# A minibinder on the sheet and helices of a MADS-box protein

The starting design is a 63-residue minibinder with three strands and one helix, lying along a MADS-box protein from the Ranunculaceae.

Target sequence: MGRGKIEIKRIENPTNRQVTYSKRRAGILKKAKELNVLCDAQVALIMFSTTDKLTDFVSPNTTMKKTFDMYQQASGTNLWNSHYEKMQEALKKQKETNRKLRKEIGQRVGGEDLSDLSFEELCGLEQHLESSVKIVAQRKFTQITTQTETSKKKIKSLEEMHNNLLHEYKDLRKNMH

Starting binder sequence: MREYAKIIESSGDLVIVVVVVKEEEPSERTRRILRELKEEILRLAEEQGEDPEEVIERIIEEE

Predicted starting complex, target first:
């Protein structure tokens, strides 16, 4: 089977995903060690993720650096070149997204670059702005209502305390004759 | 003359780099173990929800 499409299913249970990763990592390490022992090959392995620990393995008769240097020298390629290019492309994509977002913000807040929009795009922007105003208004109303309810409860509590103190004061005055 | 294999799996949060350096023609056992290793790396990427198409270099095998 050549390179075919593989259905990507994310394991949704975080604990089960963690256990599955550990099993696969152990299996990968086992195969790397088998290559070293059974096939008399020099092996270097690095595995890592942003959320997990670094895992490495290198054949005992060499070092990680030596093995990588031998591969790069013989193959004429840089092991990290493809990864570096992917990182540069991701950065470029992120910068373009940032630029687009800043332009959209300017259109929505300051009325900038509106001449670049078609009639349909302008209609869509108008509808979006109307929806945004409704959301802000509702949030503002909710804050006012919450503040009013809190104040009402505090007033009731203070009135109750005042009444209790007034009763105590009246009792004290009767007893002081 | 020399056979080298590079297996790099990179998608989002997962990076795997495997380098195998061999001076001689690969035996059938060596080819089988390399294929099994590649399959396990592909399964790891799939199970973690990573895109396996980004990085799996061909296991270098001279004809």
């Amino acid at each position: 089977m050549g390179r075919g499409k593989i259905e990507i299913k994310r394991i949704e249970n975080p604990t089960n995903r963690q256990v599955t990763y550990s099993k696969r990592r152990a299996g990968i390490l086992k195969k790397a060690k088998e290559l070293n022992v059974l096939c008399d090959a020099q092996v270097a392995l690095i595995m890592f993720s942003t959320t997990d620990k670094l895992t490495d393995f290198v054949s005992p008769n060499t070092t990680m650096k030596k093995t990588f240097d031998m591969y790069q020298q013989a193959s004429g390629t840089n092991l990290w070149n493809s990864h570096y290019e992917k990182m540069q492309e991701a950065l470029k994509k992120q910068k373009e997204t940032n630029r687009k977002l800043r332009k959209e913000i300017g259109q929505r807040v300051g009325g900038e670059d509106l001449s670049d929009l078609s009639f349909e795009e302008l209609c869509g922007l108008e509808q979006h702005l109307e929806s945004s105003v409704k959301i802000v208004a509702q949030r503002k109303f909710t804050q006012i209502t919450t503040q009013t309810e809190t104040s009402k409860k505090k007033i009731k509590s203070l009135e109750e305390m005042h009444n209790n103190l007034l009763h105590e004061y009246k009792d004290l005055r009767k007893n002081m004759h | 003359m020399r056979e080298y294999a590079k297996i790099i799996e990179s998608s989002g949060d997962l990076v795997i780099v495997v380098v195998v350096v061999k001076e001689e023609e690969p035996s059938e056992r060596t080819r089988r173990i390399l294929r099994e290793l590649k399959e396990e790396i592909l399964r790891l990427a799939e199970e973690q929800g990573e895109d396996p198409e980004e990085v799996i270099e061909r296991i270098i095998e001279e004809e």

All structures and binding outcomes here are computational estimates, and none has been measured.

The binder's second strand extends the target's sheet: Val15, Val17, Val19 and Val21 form backbone hydrogen bonds with target Phe48, Ile46, Ala44 and Gln42, respectively. On one side of this seam, the binder helix rests Ile33, Leu34, Leu37, Ile41 and Leu44 against a target helix bearing Tyr21, Ile28 and Leu35. On the other, binder Tyr4 meets target Tyr71 and Ala74.

Each variant is built from the baseline, the best design so far, and compared with it. Its substitutions carry forward only if it becomes the baseline.

## The paired strand and the helix beside it

What does Lys6→Ala + Val15→Leu + Leu44→Gln + Gln48→Arg do?

Result: The variant is computed to be unfavorable, and no reliable pose emerges. In the baseline, binder Val15 pairs with target Phe48, Leu44 and Gln48 lean on target Tyr21, and Lys6 grazes target Leu79. Leucine suits strands less than valine does, and glutamine makes the helix face more polar; either could contribute.

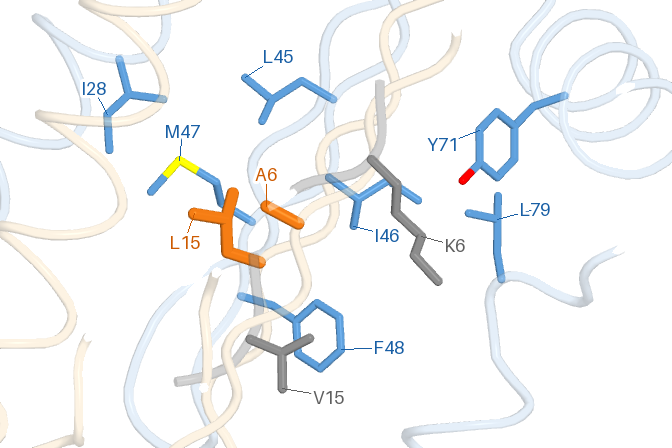
Val15→Leu and Lys6→Ala near target Phe48 and Leu79, overlaid on the earlier pose, with old side chains gray, new ones orange and target residues blue. Dashes in these pictures mark polar contacts in a single prediction; some don't hold up in repeat predictions, and the text doesn't count them.

How does Ala5→Pro + Lys6→Glu + Asp51→Glu fare?

Result: It is computed to be neutral, so the baseline stands. Binder position 5 still brushes target Tyr71, while positions 6 and 51 give up faint contacts with target Leu79 and Ile8. The pose shifts and binder Val17 leaves target Trp80. These marginal positions seem tolerant, even of a proline in the first strand.

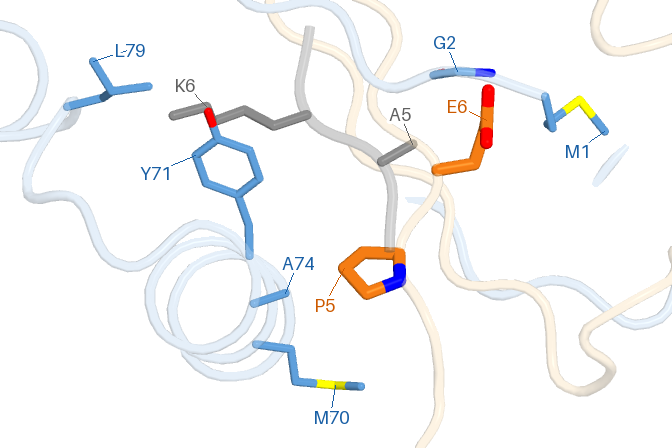
Ala5→Pro and Lys6→Glu with target Met70, Tyr71, Ala74 and Leu79.

What follows from Val21→Thr + Arg29→Tyr + Glu40→Arg + Asp51→Gly?

Result: The combination is computed to be strongly unfavorable, with no dependable placement. Binder Val21 pairs with target Gln42 in the baseline, and Arg29 hydrogen-bonds to the backbone of target Leu38. Glu40 lies near target Arg24, where another arginine could be repelled, though no single substitution can be blamed.

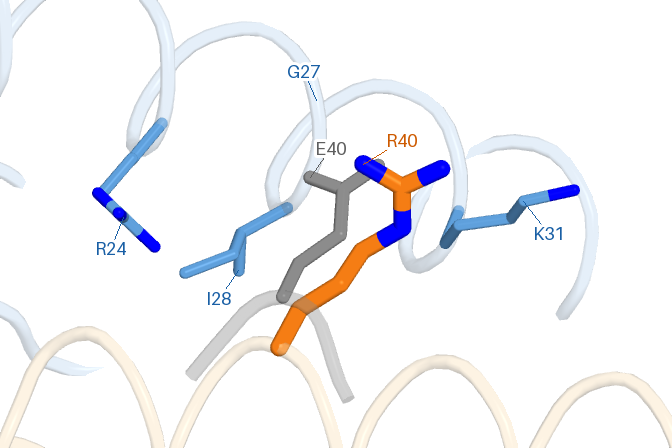
Glu40→Arg beside target Arg24, Ile28 and Lys31.

What happens with Glu36→Tyr + Glu40→Ser?

Result: This pair is computed to be unfavorable and leaves the pose uncertain. Tyrosine cannot reproduce binder Glu36's salt bridge with target Lys31, and serine removes the negative charge near target Arg24. This basic stretch of the target probably prefers acidic partners.

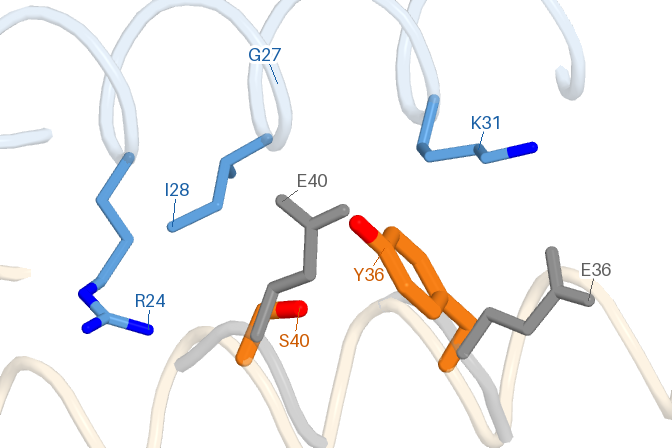
Glu40→Ser and Glu36→Tyr facing target Arg24, Ile28 and Lys31.

## Around target Arg24 and the sheet edge

What does Ile7→Leu + Arg43→Lys do?

Result: The variant is computed to be favorable and becomes the baseline. Binder position 7, in the first strand, has no lasting target contact before or after, and Lys43, like the arginine, lies against the similarly charged target Arg24. Neither explains the gain directly. Elsewhere, binder Val20 now meets target Val43, and Lys22 hydrogen-bonds to the backbone of target Cys39.

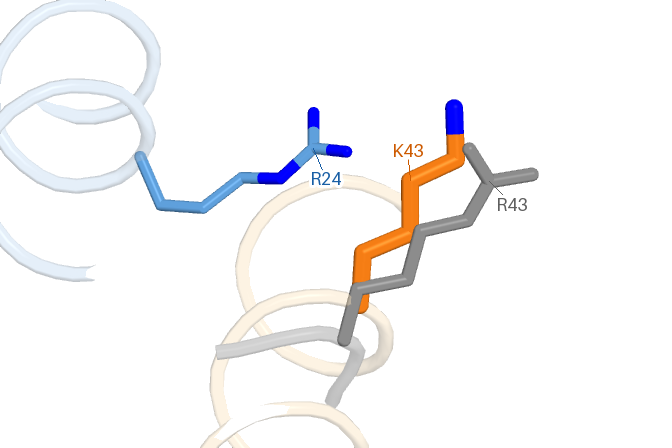
Arg43→Lys next to target Arg24.

How does Asp13→Leu + Val19→Gln + Leu44→Arg fare?

Result: It is computed to be strongly unfavorable, and the binder finds no settled position. In the baseline, binder Asp13 pairs with target Thr50, and Val19 sits against target Thr67, Phe68 and Tyr71. Glutamine is probably too polar for that aromatic patch, while arginine at 44 would bring positive charge toward target Arg24.

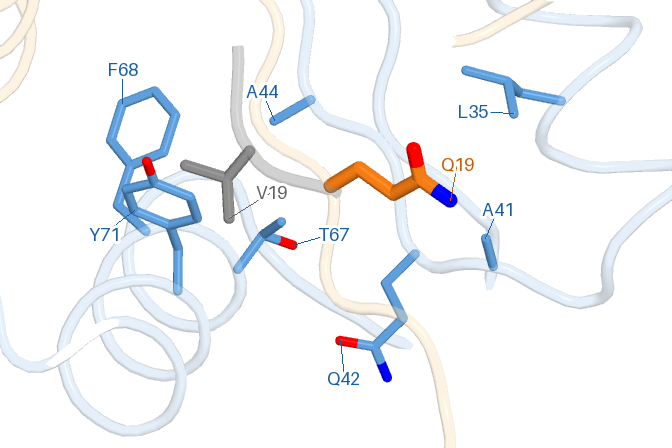
Val19→Gln among target Ala44, Thr67, Phe68 and Tyr71.

What follows from Val15→Phe + Lys22→Trp + Leu37→Val?

Result: Computed to be strongly unfavorable, this variant has no trustworthy pose. Phenylalanine may be too bulky beside target Phe48, and tryptophan replaces the loop residue bonded to target Cys39. Valine is shorter than leucine and less suited to a helix, which may loosen binder position 37 from target Ile28 and Lys31.

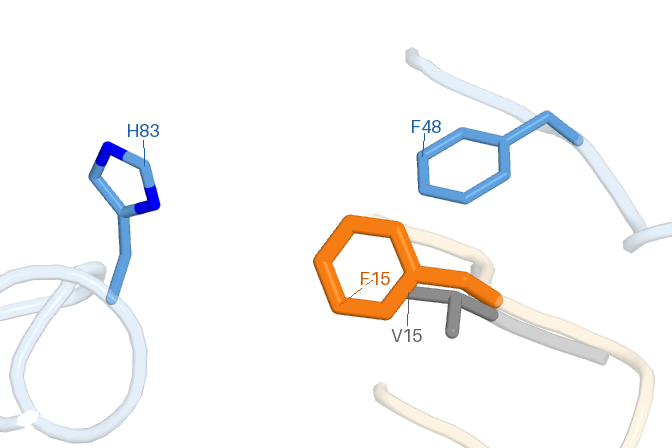
Val15→Phe with target Phe48 and His83.

What happens with Arg2→Glu + Leu37→Met + Leu44→His + Glu46→Asn?

Result: The set is computed to be strongly unfavorable and cannot be placed reliably. Binder Arg2 has no regular contact to lose, but the others all belong to the helix: Leu37 rests on target Ile28 and Lys31, Leu44 on target Tyr21 and Arg24, and Glu46 on target Ile6. Flexible methionine and polar histidine may fit less well than the leucines.

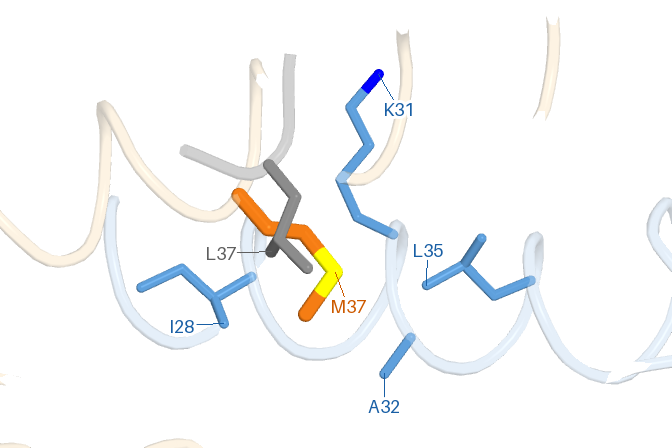
Leu37→Met beside target Ile28, Lys31, Ala32 and Leu35.

What does Lys6→Arg + Val21→Ile + Leu44→Asn do?

Result: The change is computed to be strongly unfavorable, without a credible pose. Two substitutions are conservative: binder Lys6 lies on target Tyr71 and Leu79, and Val21 pairs with target Gln42. Suspicion falls on Leu44, since every polar replacement there accompanies a loss, although none is tested alone.

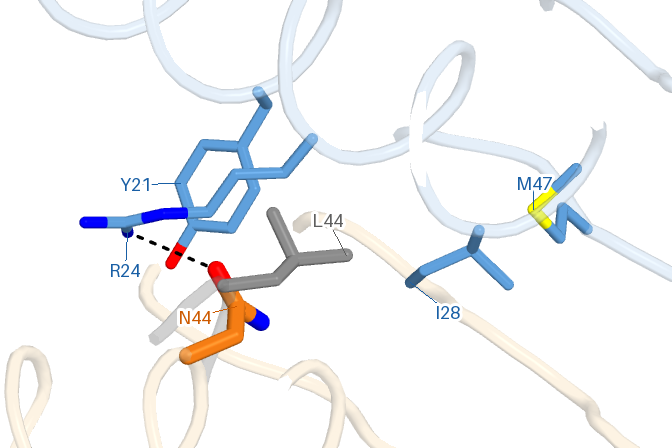
Leu44→Asn among target Tyr21, Arg24, Ile28 and Met47.

## The loops and the target's outer patches

How does Asp13→Val + Ile16→Glu + Glu36→Tyr fare?

Result: It is computed to be unfavorable. The pose shifts and the strand pairing slips by one residue. Binder position 16 leaves target Met47, pairs with target Ile46 and hydrogen-bonds to target His83, but its charge lands against target Phe68, probably at a cost. Binder Val13 loses the bond to target Thr50, and Tyr36 touches target Lys31 without a salt bridge.

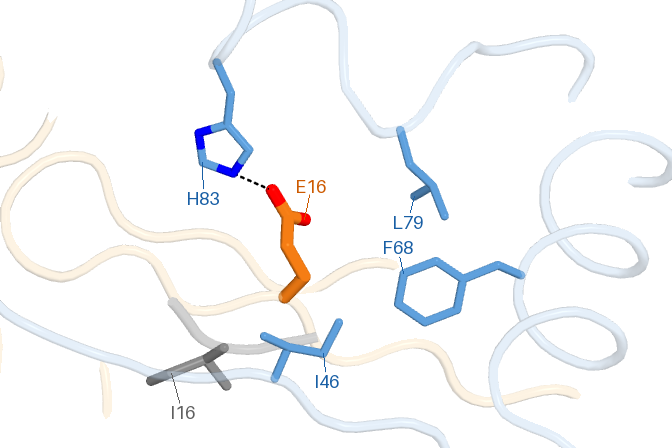
Ile16→Glu near target Ile46, Phe68, Leu79 and His83, with the old binder overlaid on the new pose.

What follows from Glu46→Asp + Pro52→Val?

Result: The pair is computed to be unfavorable. Binder position 46 moves from target Ile6 to Ile8, while Val52 loses the loop proline's contact with both. Binder Tyr4 also leaves target Tyr71 and Ala74, though Leu7 reaches target Leu79. Proline may help shape this loop, and short, charged aspartate offers an isoleucine little nonpolar surface.

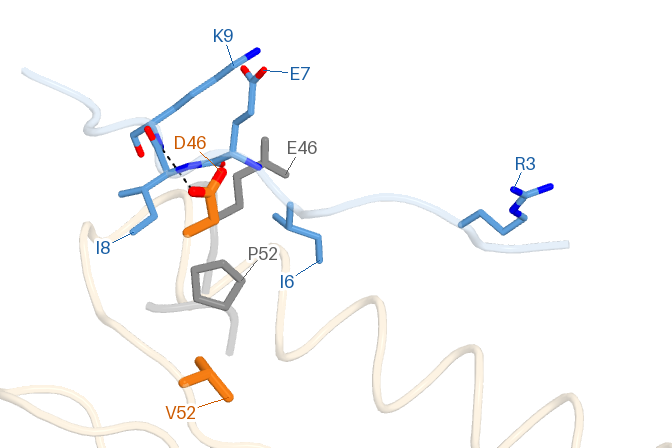
Glu46→Asp and Pro52→Val beside target Ile6, Glu7, Ile8 and Lys9.

What happens with Val17→Ile + Glu46→Ile + Glu62→Ile?

Result: This variant is computed to be favorable and takes over as the baseline. Binder Ile17 keeps its backbone bond to target Ile46 and reaches beyond target Phe68 to Trp80 and His83. Binder Ile46 lies on target Ile8 and Lys9, and Ile62, unlike the glutamate, engages target Met70 and Ala74. Binder Leu7 replaces Tyr4 and Lys6 on target Tyr71. Broader hydrophobic coverage plausibly explains the gain, though the three substitutions cannot be separated.

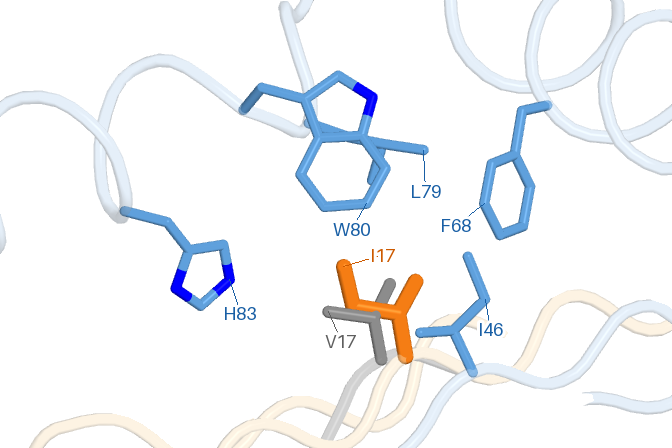
Val17→Ile with target Ile46, Phe68, Leu79, Trp80 and His83.

What does Asp13→Pro + Glu54→Val do?

Result: The outcome is computed to be neutral, and neither substitution is kept. Proline, which has no backbone NH, only skims target Thr50 where binder Asp13 was hydrogen-bonded. Binder loop position 54 stays clear of the target. The Thr50 bond therefore seems dispensable in this baseline.

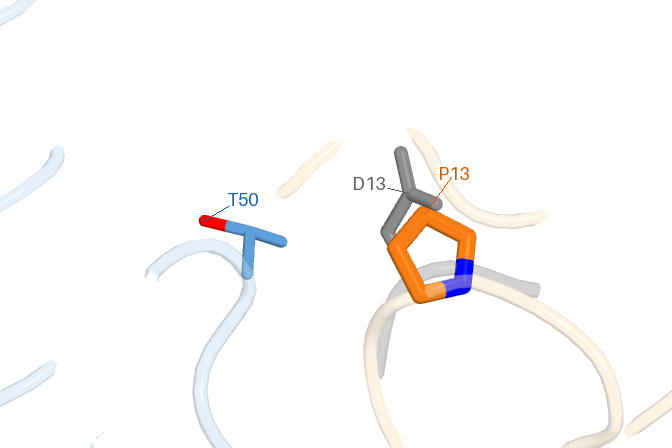
Asp13→Pro beside target Thr50.

## Target Tyr71 and the strand pairing

How does Glu9→Arg + Val21→Ile + Arg58→Gln + Ile60→Val fare?

Result: It is computed to be favorable, giving a new baseline. In the binder's third strand, Gln58 hydrogen-bonds to target Tyr71, which arginine only grazed, and Val60 keeps isoleucine's contacts with target Tyr71, Ala74 and Ser75. Binder position 9 trades a bond with target His83 for one to the backbone of target Leu79.

The strand pairing also slips by one, so binder Val20 takes over target Gln42 from position 21, which now just brushes target Ala41. The new polar contacts may help. Val21→Ile also appears in an earlier, strongly unfavorable variant, so it earns no credit alone.

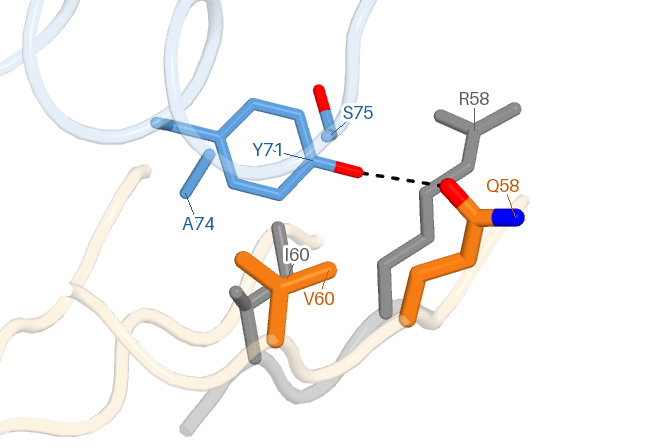
Ile60→Val and Arg58→Gln with target Tyr71, Ala74 and Ser75.

What follows from Val20→Ile + Gly49→Ala + Gln58→Met?

Result: These substitutions are computed to be strongly unfavorable. Binder position 20 loses its backbone bond to target Gln42 and turns toward target Leu35 and Val43. Methionine at 58 cannot keep the hydrogen bond to target Tyr71, and binder Val60 leaves target Ala74. Binder Ala49 gains a backbone bond to target Arg10, apparently too little to compensate.

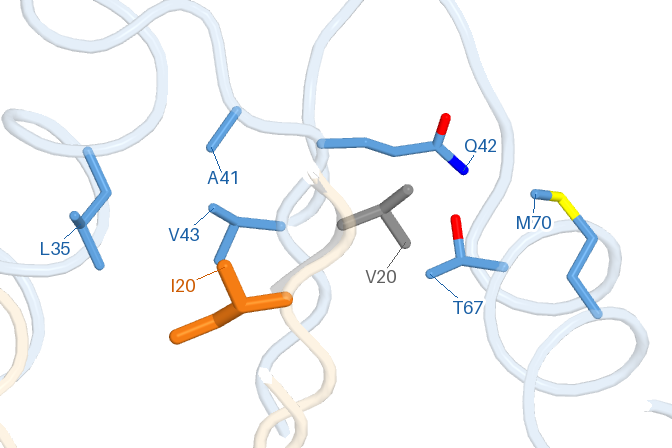
Val20→Ile among target Leu35, Gln42, Val43 and Met70.

What happens with Leu7→Lys + Leu14→Arg + Ile16→Leu + Leu37→Met?

Result: Together they are computed to be strongly unfavorable. Binder Lys7 abandons target Tyr71 and Leu79. Binder positions 14 and 16 lose their backbone bonds to target Phe48 and Ile46, and Leu16 faces target Met47 instead of Phe68 and Trp80. Binder Met37 adds contacts with target Ala32 and Leu35, but the disrupted pairing and lost aromatic contacts probably outweigh them.

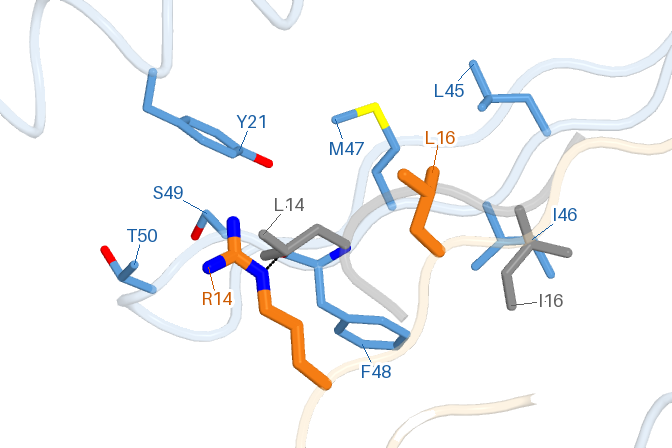
Ile16→Leu and Leu14→Arg beside target Ile46, Met47, Phe48 and Thr50.

## What the target asks of a binder

The best design combines Ile7→Leu + Glu9→Arg + Val17→Ile + Val21→Ile + Arg43→Lys + Glu46→Ile + Arg58→Gln + Ile60→Val + Glu62→Ile. It is computed to be far more favorable than the start, with a confidently modelled interface.

Final binder sequence: MREYAKLIRSSGDLVIIVVVIKEEEPSERTRRILRELKEEILKLAIEQGEDPEEVIEQIVEIE

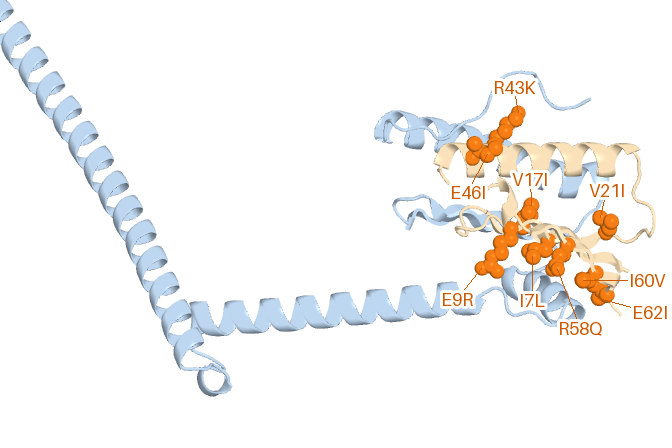
The whole final complex, with the target pale blue, the binder pale orange and side chains that differ from the start as orange spheres.

The predictions favor a binder that extends the target's sheet, here by pairing Leu14, Ile16, Val18 and Val20 with target Phe48, Ile46, Ala44 and Gln42. Valine and isoleucine suit the core of this strand, though even swapping one for the other can accompany a loss. Around target Met70, Tyr71 and Leu79, they favor nonpolar side chains at binder positions 7, 60 and 62, with hydrogen-bonding partners at 9 and 58.

On the binder helix, they favor leucines at 37 and 44 against target Ile28 and Tyr21, and isoleucine at 46 beside target Ile8. Glutamates at binder positions 36, 40 and 47 complement target Lys31 and Arg24.

The predictions argue against polar side chains facing target Phe68, replacing either helix leucine, removing acids opposite the target's basic residues, and breaking the strand pairing. Because every variant changes several residues, these preferences remain inferences from combinations.